This site asks an antibody to handle opposite charges at close quarters: acidic and basic side chains sit among exposed strand backbone and small hydrophobic patches. The target is a cytosolic fatty-acid binding protein domain from Paragonimus, and the binder is an antibody Fv. Every structure and binding outcome here is computed, not measured.

Target: MSKFVGKWSLVKSENYEKLLERLGTARTARRLSAATNQDITIAMPEPDRMSIISECSLGRLERTFTLGEEFEYEDTDGVRVLALIKLEEPHKLVETQHRANTDLLIIRELRKDRMIMTVDYGEVRCVREYERQ

Starting Fv: VH: EVQLQESGPSLVKPSQTLSLTCSVTGDSINRFGWSWIRKFPGNKLEYMGYISRWLVTNYHPSLKSRISITRDTSKNQHYLQLSSVTTEDTATYYCANRSGTYWGEGTLVTVSA VL: DIVLTQSPATLSVTPGDSVSLSCRASQSVRIFLHWYQQKSHESPRLLIKYIKIRDSGIPSRFSGSGSGTDFTLSINSVETEDFGMYFCQQDATYAETFGGGTKLEIK

In silico complex, binder last:
Amino acid sequence: MSKFVGKWSLVKSENYEKLLERLGTARTARRLSAATNQDITIAMPEPDRMSIISECSLGRLERTFTLGEEFEYEDTDGVRVLALIKLEEPHKLVETQHRANTDLLIIRELRKDRMIMTVDYGEVRCVREYERQ
Amino acid sequence: EVQLQESGPSLVKPSQTLSLTCSVTGDSINRFGWSWIRKFPGNKLEYMGYISRWLVTNYHPSLKSRISITRDTSKNQHYLQLSSVTTEDTATYYCANRSGTYWGEGTLVTVSA
Amino acid sequence: DIVLTQSPATLSVTPGDSVSLSCRASQSVRIFLHWYQQKSHESPRLLIKYIKIRDSGIPSRFSGSGSGTDFTLSINSVETEDFGMYFCQQDATYAETFGGGTKLEIK
């Protein structure tokens, strides 16, 4: 069972509104999203299958995929995304997304009881920290 | 199996509002974003816009002042409204999910005095 | 708007022939180029997504290639059910657009 499996609560967020702006999210939605809490549930229904569920007061985004295989999903704003998620190390989950202008990179790293999510998109770096529930 | 069916008037007069319904069976409407596409005489396709699962809308710029896409989860339907129509809006109208894997059969709408 | 130019407008072939259909974008769409088939009196059918990924149930004789602005749909050994219209579509940039189409017809 991967150490990522479990429920995680957002405890710190830096530059999330700037990330959403770079992604093209409308101003009202950006401000609401930046002001809301977020929970993430990670599960592995099969050894090579993972699900990541992101929830906040604005809604829910569920993704189920095979590690190491590209998959598509529809983002909350309707943008179609082709993503690839790999478990590079037991404590490091790397996600790449093809986006309109350039690729988006997410690195999730486990550190003690925290999951540190670093998102790079163009010139913007967003860091969100989660603690295990 | 997910199935989509368009319904609405086949004839609309200029300056009126065209209203179409897409009925969805086989799955819940809130699992997908939904798009409207139309095909003009001469086989030209136009992507009119979509509504996302989180109700974010995106409309073709040429239609932005006249178009509305909405949904009703309790009826498992989504809707297109296009106001102030002209004869140039005569087309076959399709609903589809956002990824384009499910399409309705299409409904011909003629705009004529 | 991104303009997608498809060529040729019409392609006349005999079943068993292999063909290539072209789609050129007015600016880069990166990987966000998709192909649809539409036969007479039918709705569009997604064939290829993200340049080269076949949608579920699409026969392996269909394949896609290209990058950036120049894209190709290839059909190896055309079958009789393949005749109809083929459209490319991009969703890299708001607003999403379709190409003008290529008609694949029996010679």

H: and L: mark heavy- and light-chain residues, numbered sequentially along each chain; unprefixed residues are the target's. The starting Fv is the first baseline.

## Candidate 1

H:S52D+H:W54F+L:Y50I changes both CDR2 loops. H:S52 and H:W54 hydrogen-bond to the T76 and R60 backbones respectively, and L:Y50 to E72. The modelled interaction gets much weaker. The pose shifts, H:F54 lies against A29 and L58, and all three bonds disappear. Placing H:D52 beside acidic D77 may contribute.

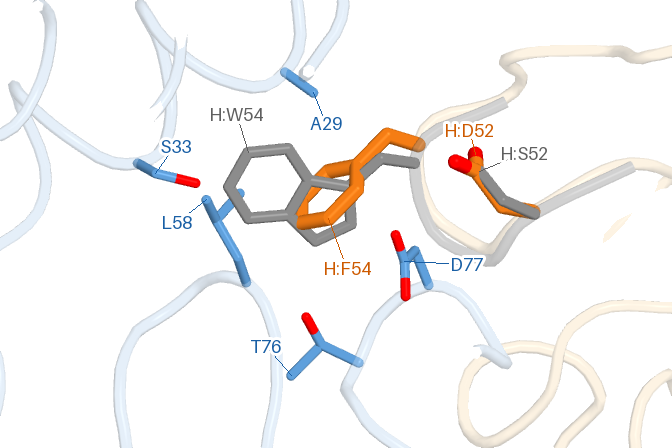
H:W54F and H:S52D near A29, L58, T76 and D77, with old side chains gray, new ones orange and target residues blue. Each close-up shows one of several predicted models, with close polar atoms joined by dashes; the description keeps to bonds found in a majority of the models.

## Candidate 2

In H:G33T+H:Y50V+H:S99R, the original residues hydrogen-bond to E74, the D77 backbone and R80, respectively. This is a far poorer predicted binder. H:T33 adds a bond to E74 and H:R99 pairs with E72, but H:V50 makes no lasting contact, probably because valine lacks tyrosine's reach and hydroxyl.

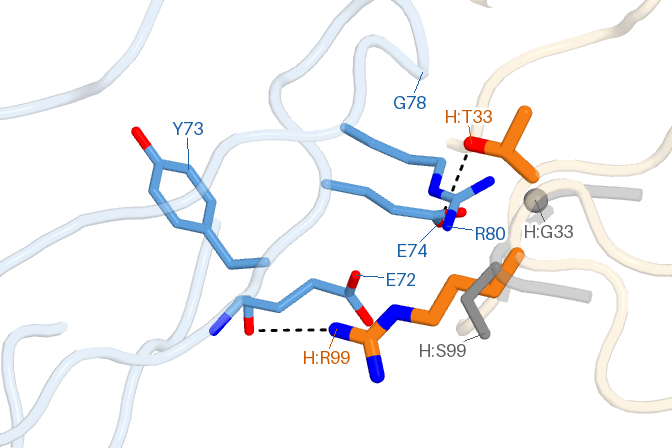
H:S99R and H:G33T with E72, E74, G78 and R80.

## Candidate 3

H:S52R+L:F32Y+L:Y50S alters the serine against D77, the ring against H98, R99 and A100, and the tyrosine against E72 and L82. Predicted binding falls sharply. No reliable pose emerges, so contacts cannot explain why.

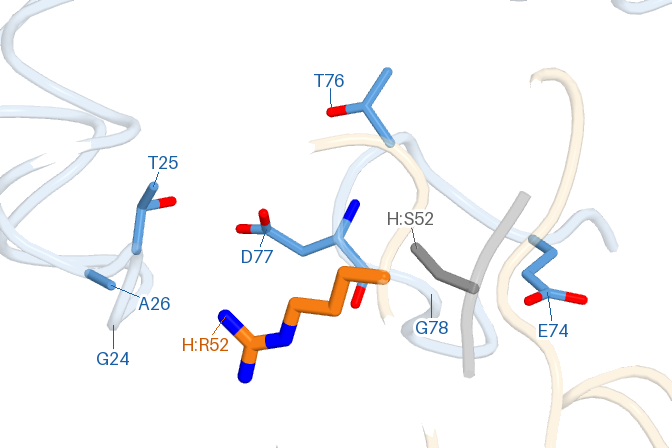
H:S52R near T76, D77 and G78.

## Candidate 4

H:Y50L+L:R30N replaces the tyrosine over G78 and a CDR-L1 arginine that bonds to the R99 and T102 backbones and pairs with D103. The result is a much poorer predicted binder. H:L50 loses steady contact, and L:N30 keeps only the R99 bond. Shortening side chains at both ends of the interface plausibly explains the drop.

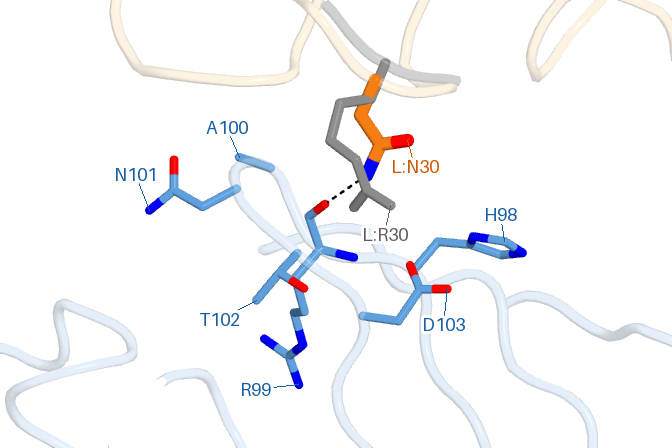
L:R30N beside the target stretch from H98 to D103.

## Candidate 5

L:R30F+L:F32R+L:D91Q removes the salt bridges to D103 and R80 and the ring against H98. The modelled interaction weakens greatly. L:F30 rests on N101 and T102, L:R32 finds backbone partners, and L:Q91 still bonds to R80. Hydrogen bonds apparently do not make up for the lost charge pairing and packing.

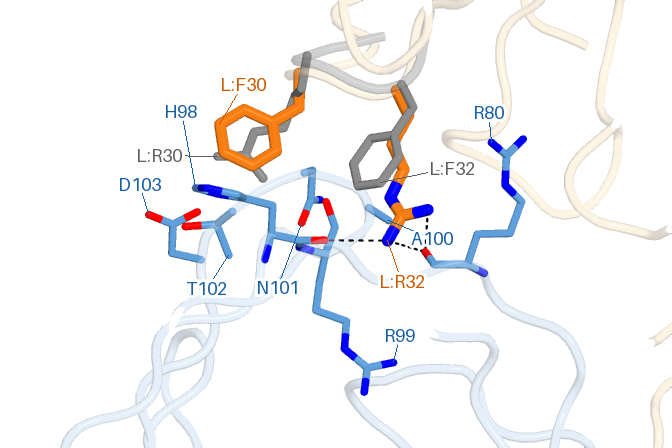
L:R30F and L:F32R with R80 and H98 through D103.

## Candidate 6

H:S99Q+L:R30N+L:A92W changes the serine bonded to R80, the partner of D103 and an alanine grazing A100. Predicted binding is far weaker. The model finds no trustworthy arrangement, leaving the cause open.

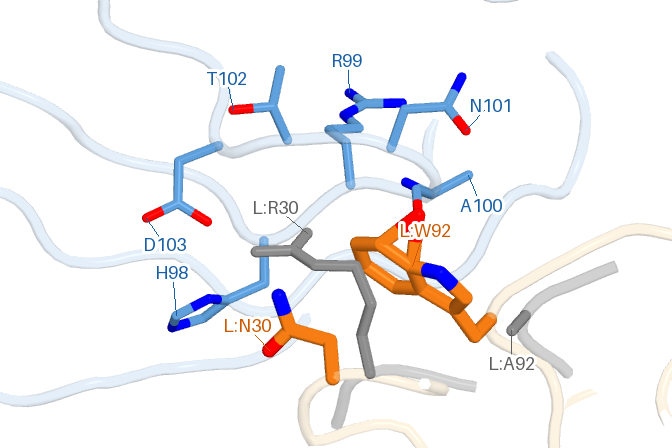
L:R30N and L:A92W near R99, A100 and D103.

## Candidate 7

H:S99D+L:R30H again takes the R80-bonded serine and the arginine paired with D103. It is a poorer predicted binder. H:D99 touches R80 but sits near the like-charged E72, while L:H30 touches only H98. Repulsion and the lost salt bridge could both matter.

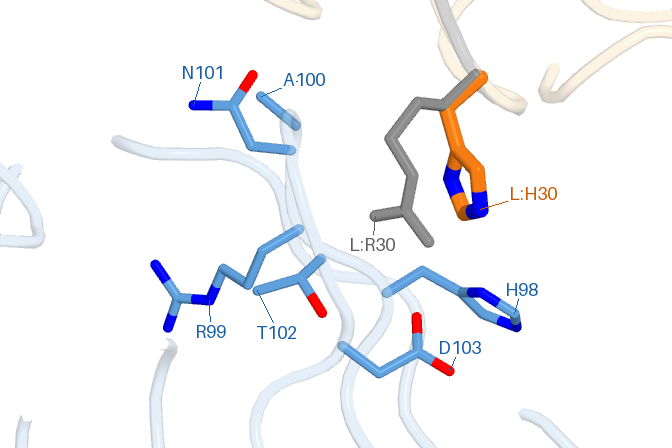
L:R30H with H98, R99 and D103.

## Candidate 8

H:Y50D+H:S99G+L:F32H replaces residues touching D77, R80 and H98, respectively. The modelled interaction gets much weaker. With no dependable pose, a clash of charges between H:D50 and D77 is only a guess.

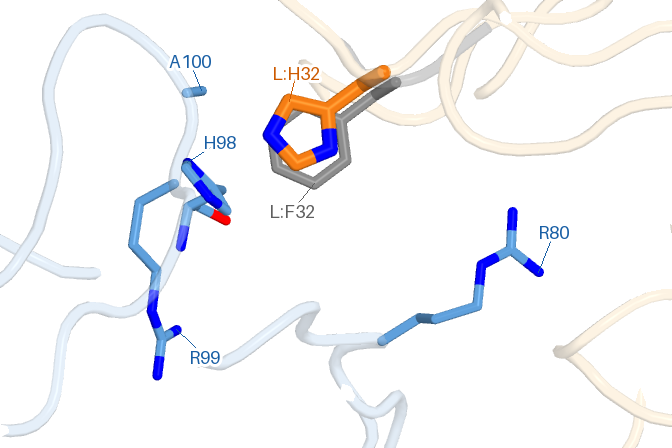
L:F32H near R80, H98, R99 and A100.

## Candidate 9

L:F32I+L:Y50K+L:D91L swaps out the rings against H98 and L82, along with the aspartate paired with R80. Again the predicted binder is far poorer. Its placement is uncertain, though leucine clearly cannot balance R80's charge.

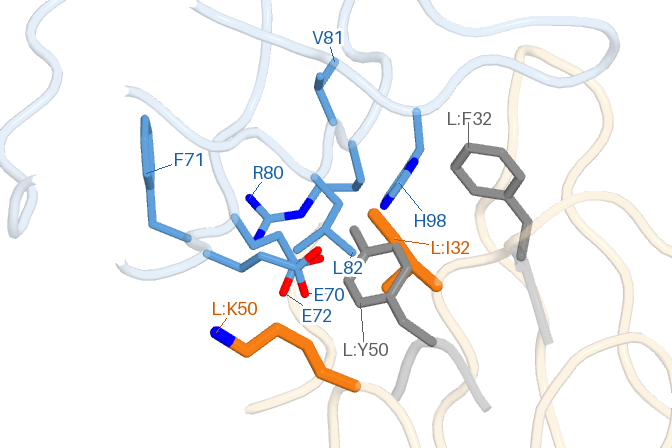
L:F32I and L:Y50K around E72, R80, L82 and H98.

## Candidate 10

H:Y50L+H:S99A+L:I53H changes the D77-bonded tyrosine, the R80-bonded serine and an isoleucine that skims E70 and L82. The modelled interaction gets weaker. All three replacements make only marginal contact, so the lost hydrogen bonds are the likely cost.

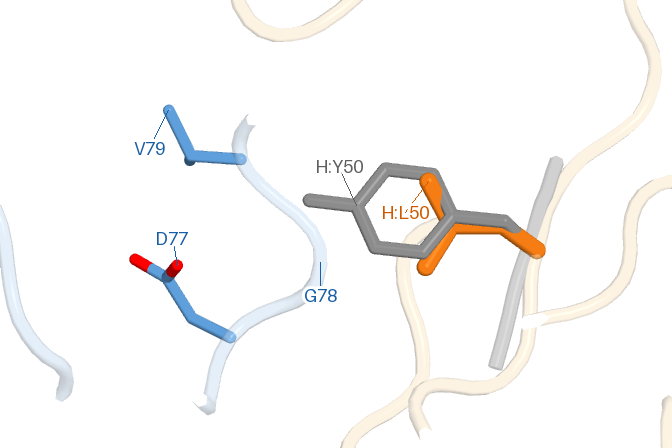
H:Y50L beside D77, G78 and V79.

## Candidate 11

H:F32K+L:I53R involves two peripheral residues, the first brushing E74 and the second E70 and L82. This is a better predicted binder and becomes the baseline. L:R53 forms a salt bridge with E70 and lies against L82, although L:Y50 loses its E72 bond. H:K32 remains marginal. Arginine's long stem and charged tip seem suited to this greasy and acidic edge, but neither substitution is tested alone.

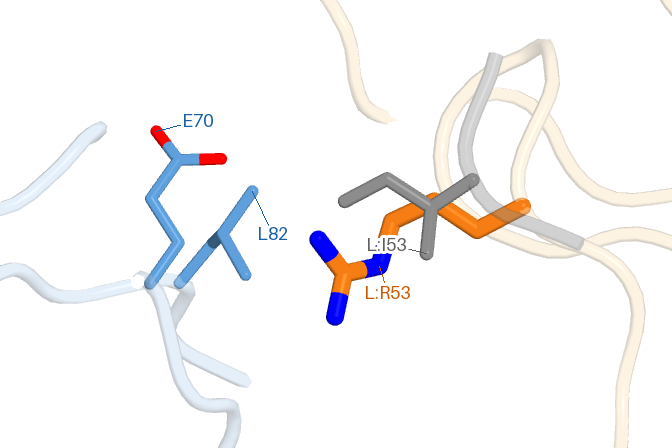
L:I53R with E70 and L82.

## Candidate 12

L:Y50M+L:Y94L replaces the ring against E72 and L82 and a CDR-L3 tyrosine with no stable contact. Predicted binding is essentially unchanged, so the baseline stays. L:M50 lies along R80, V81 and L82, while L:L94 remains unengaged. Hydrophobic packing may suffice at L:50 in this background.

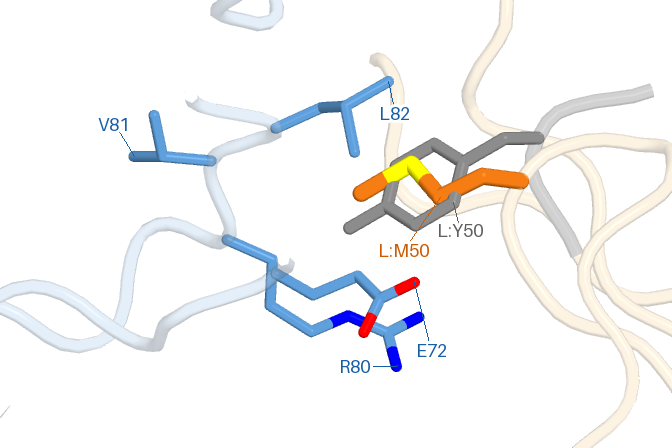
L:Y50M with E72, R80, V81 and L82.

## Candidate 13

Next comes H:R53I+H:W54F+L:R30K. In the baseline, H:R53 touches L61 and bonds to the E74 backbone, H:W54 covers C56, L58 through R60 and T76, and L:R30 pairs with D103. The modelled interaction gets stronger, and all three carry forward.

H:I53 rests on E74. H:F54 keeps the tryptophan's packing partners, adds L32 and bonds backbone to backbone with T76. L:K30 preserves the salt bridge. A more hydrophobic CDR-H2 may fit better, but H:W54F also appears in candidate 1, so its value probably depends on the accompanying changes.

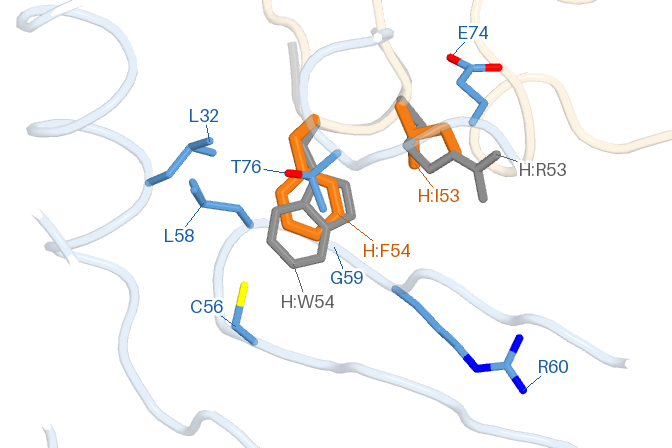
H:W54F and H:R53I among L32, C56, L58, R60, E74 and T76.

## Candidate 14

H:V56N+H:S99L+L:A92G changes a valine against T28 and D77, a serine now only grazing R80, and the alanine near A100. The result is a better predicted binder and the new baseline.

H:N56 bonds to the A26 and D77 backbones, and H:L99 nestles against Y73, E74 and R80; L:G92 stays marginal. The amide's bridging and leucine's uncharged bulk probably outweigh the loss of L:K30's salt bridge, though their shares cannot be separated.

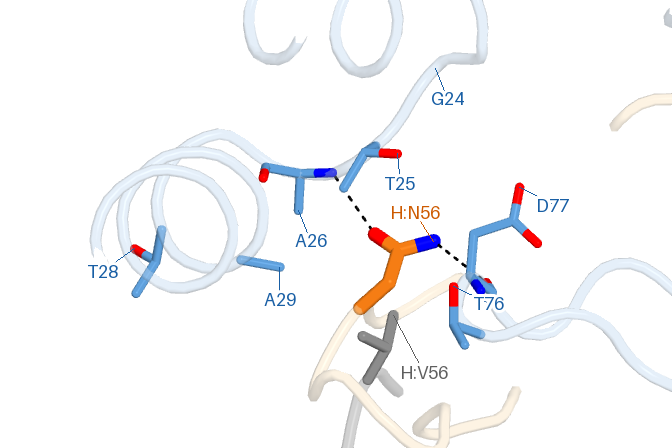
H:V56N with T25, A26, A29 and D77.

## What the target wants

Candidate 14 is the best overall, a far better predicted binder than the start, with a confidently modelled interface. It carries H:F32K+H:R53I+H:W54F+H:V56N+H:S99L+L:R30K+L:I53R+L:A92G.

Final Fv: VH: EVQLQESGPSLVKPSQTLSLTCSVTGDSINRKGWSWIRKFPGNKLEYMGYISIFLNTNYHPSLKSRISITRDTSKNQHYLQLSSVTTEDTATYYCANRLGTYWGEGTLVTVSA VL: DIVLTQSPATLSVTPGDSVSLSCRASQSVKIFLHWYQQKSHESPRLLIKYIKRRDSGIPSRFSGSGSGTDFTLSINSVETEDFGMYFCQQDGTYAETFGGGTKLEIK

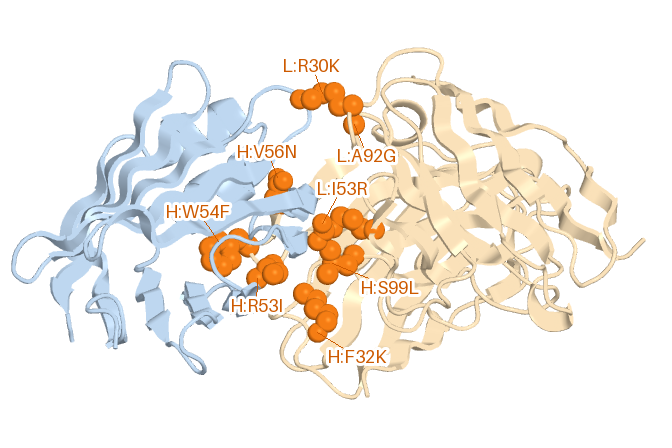
The final complex, with the target pale blue, the binder pale orange and side chains differing from the start as orange spheres.

The predictions favor matching charges locally: acidic L:D91 and L:E96 against R80, and basic L:K49 and L:R53 by E70 and E72, with both pairing to E72 in the final model. They favor hydrophobic side chains at H:53, H:54 and H:99, and hydrogen bonders at H:Y50, H:S52 and H:N56 around the T76 and D77 backbone. Along H98 to A100, they support keeping the L:F32 ring and a long basic residue at L:30. L:50 appears to accept tyrosine or methionine against L82.

Every candidate that shortens H:Y50, neutralizes L:D91 or L:R30, replaces L:F32, or adds an acid near D77 or E72 is a poorer predicted binder. Those substitutions always come in combination, so treat them as things to avoid rather than individually established causes.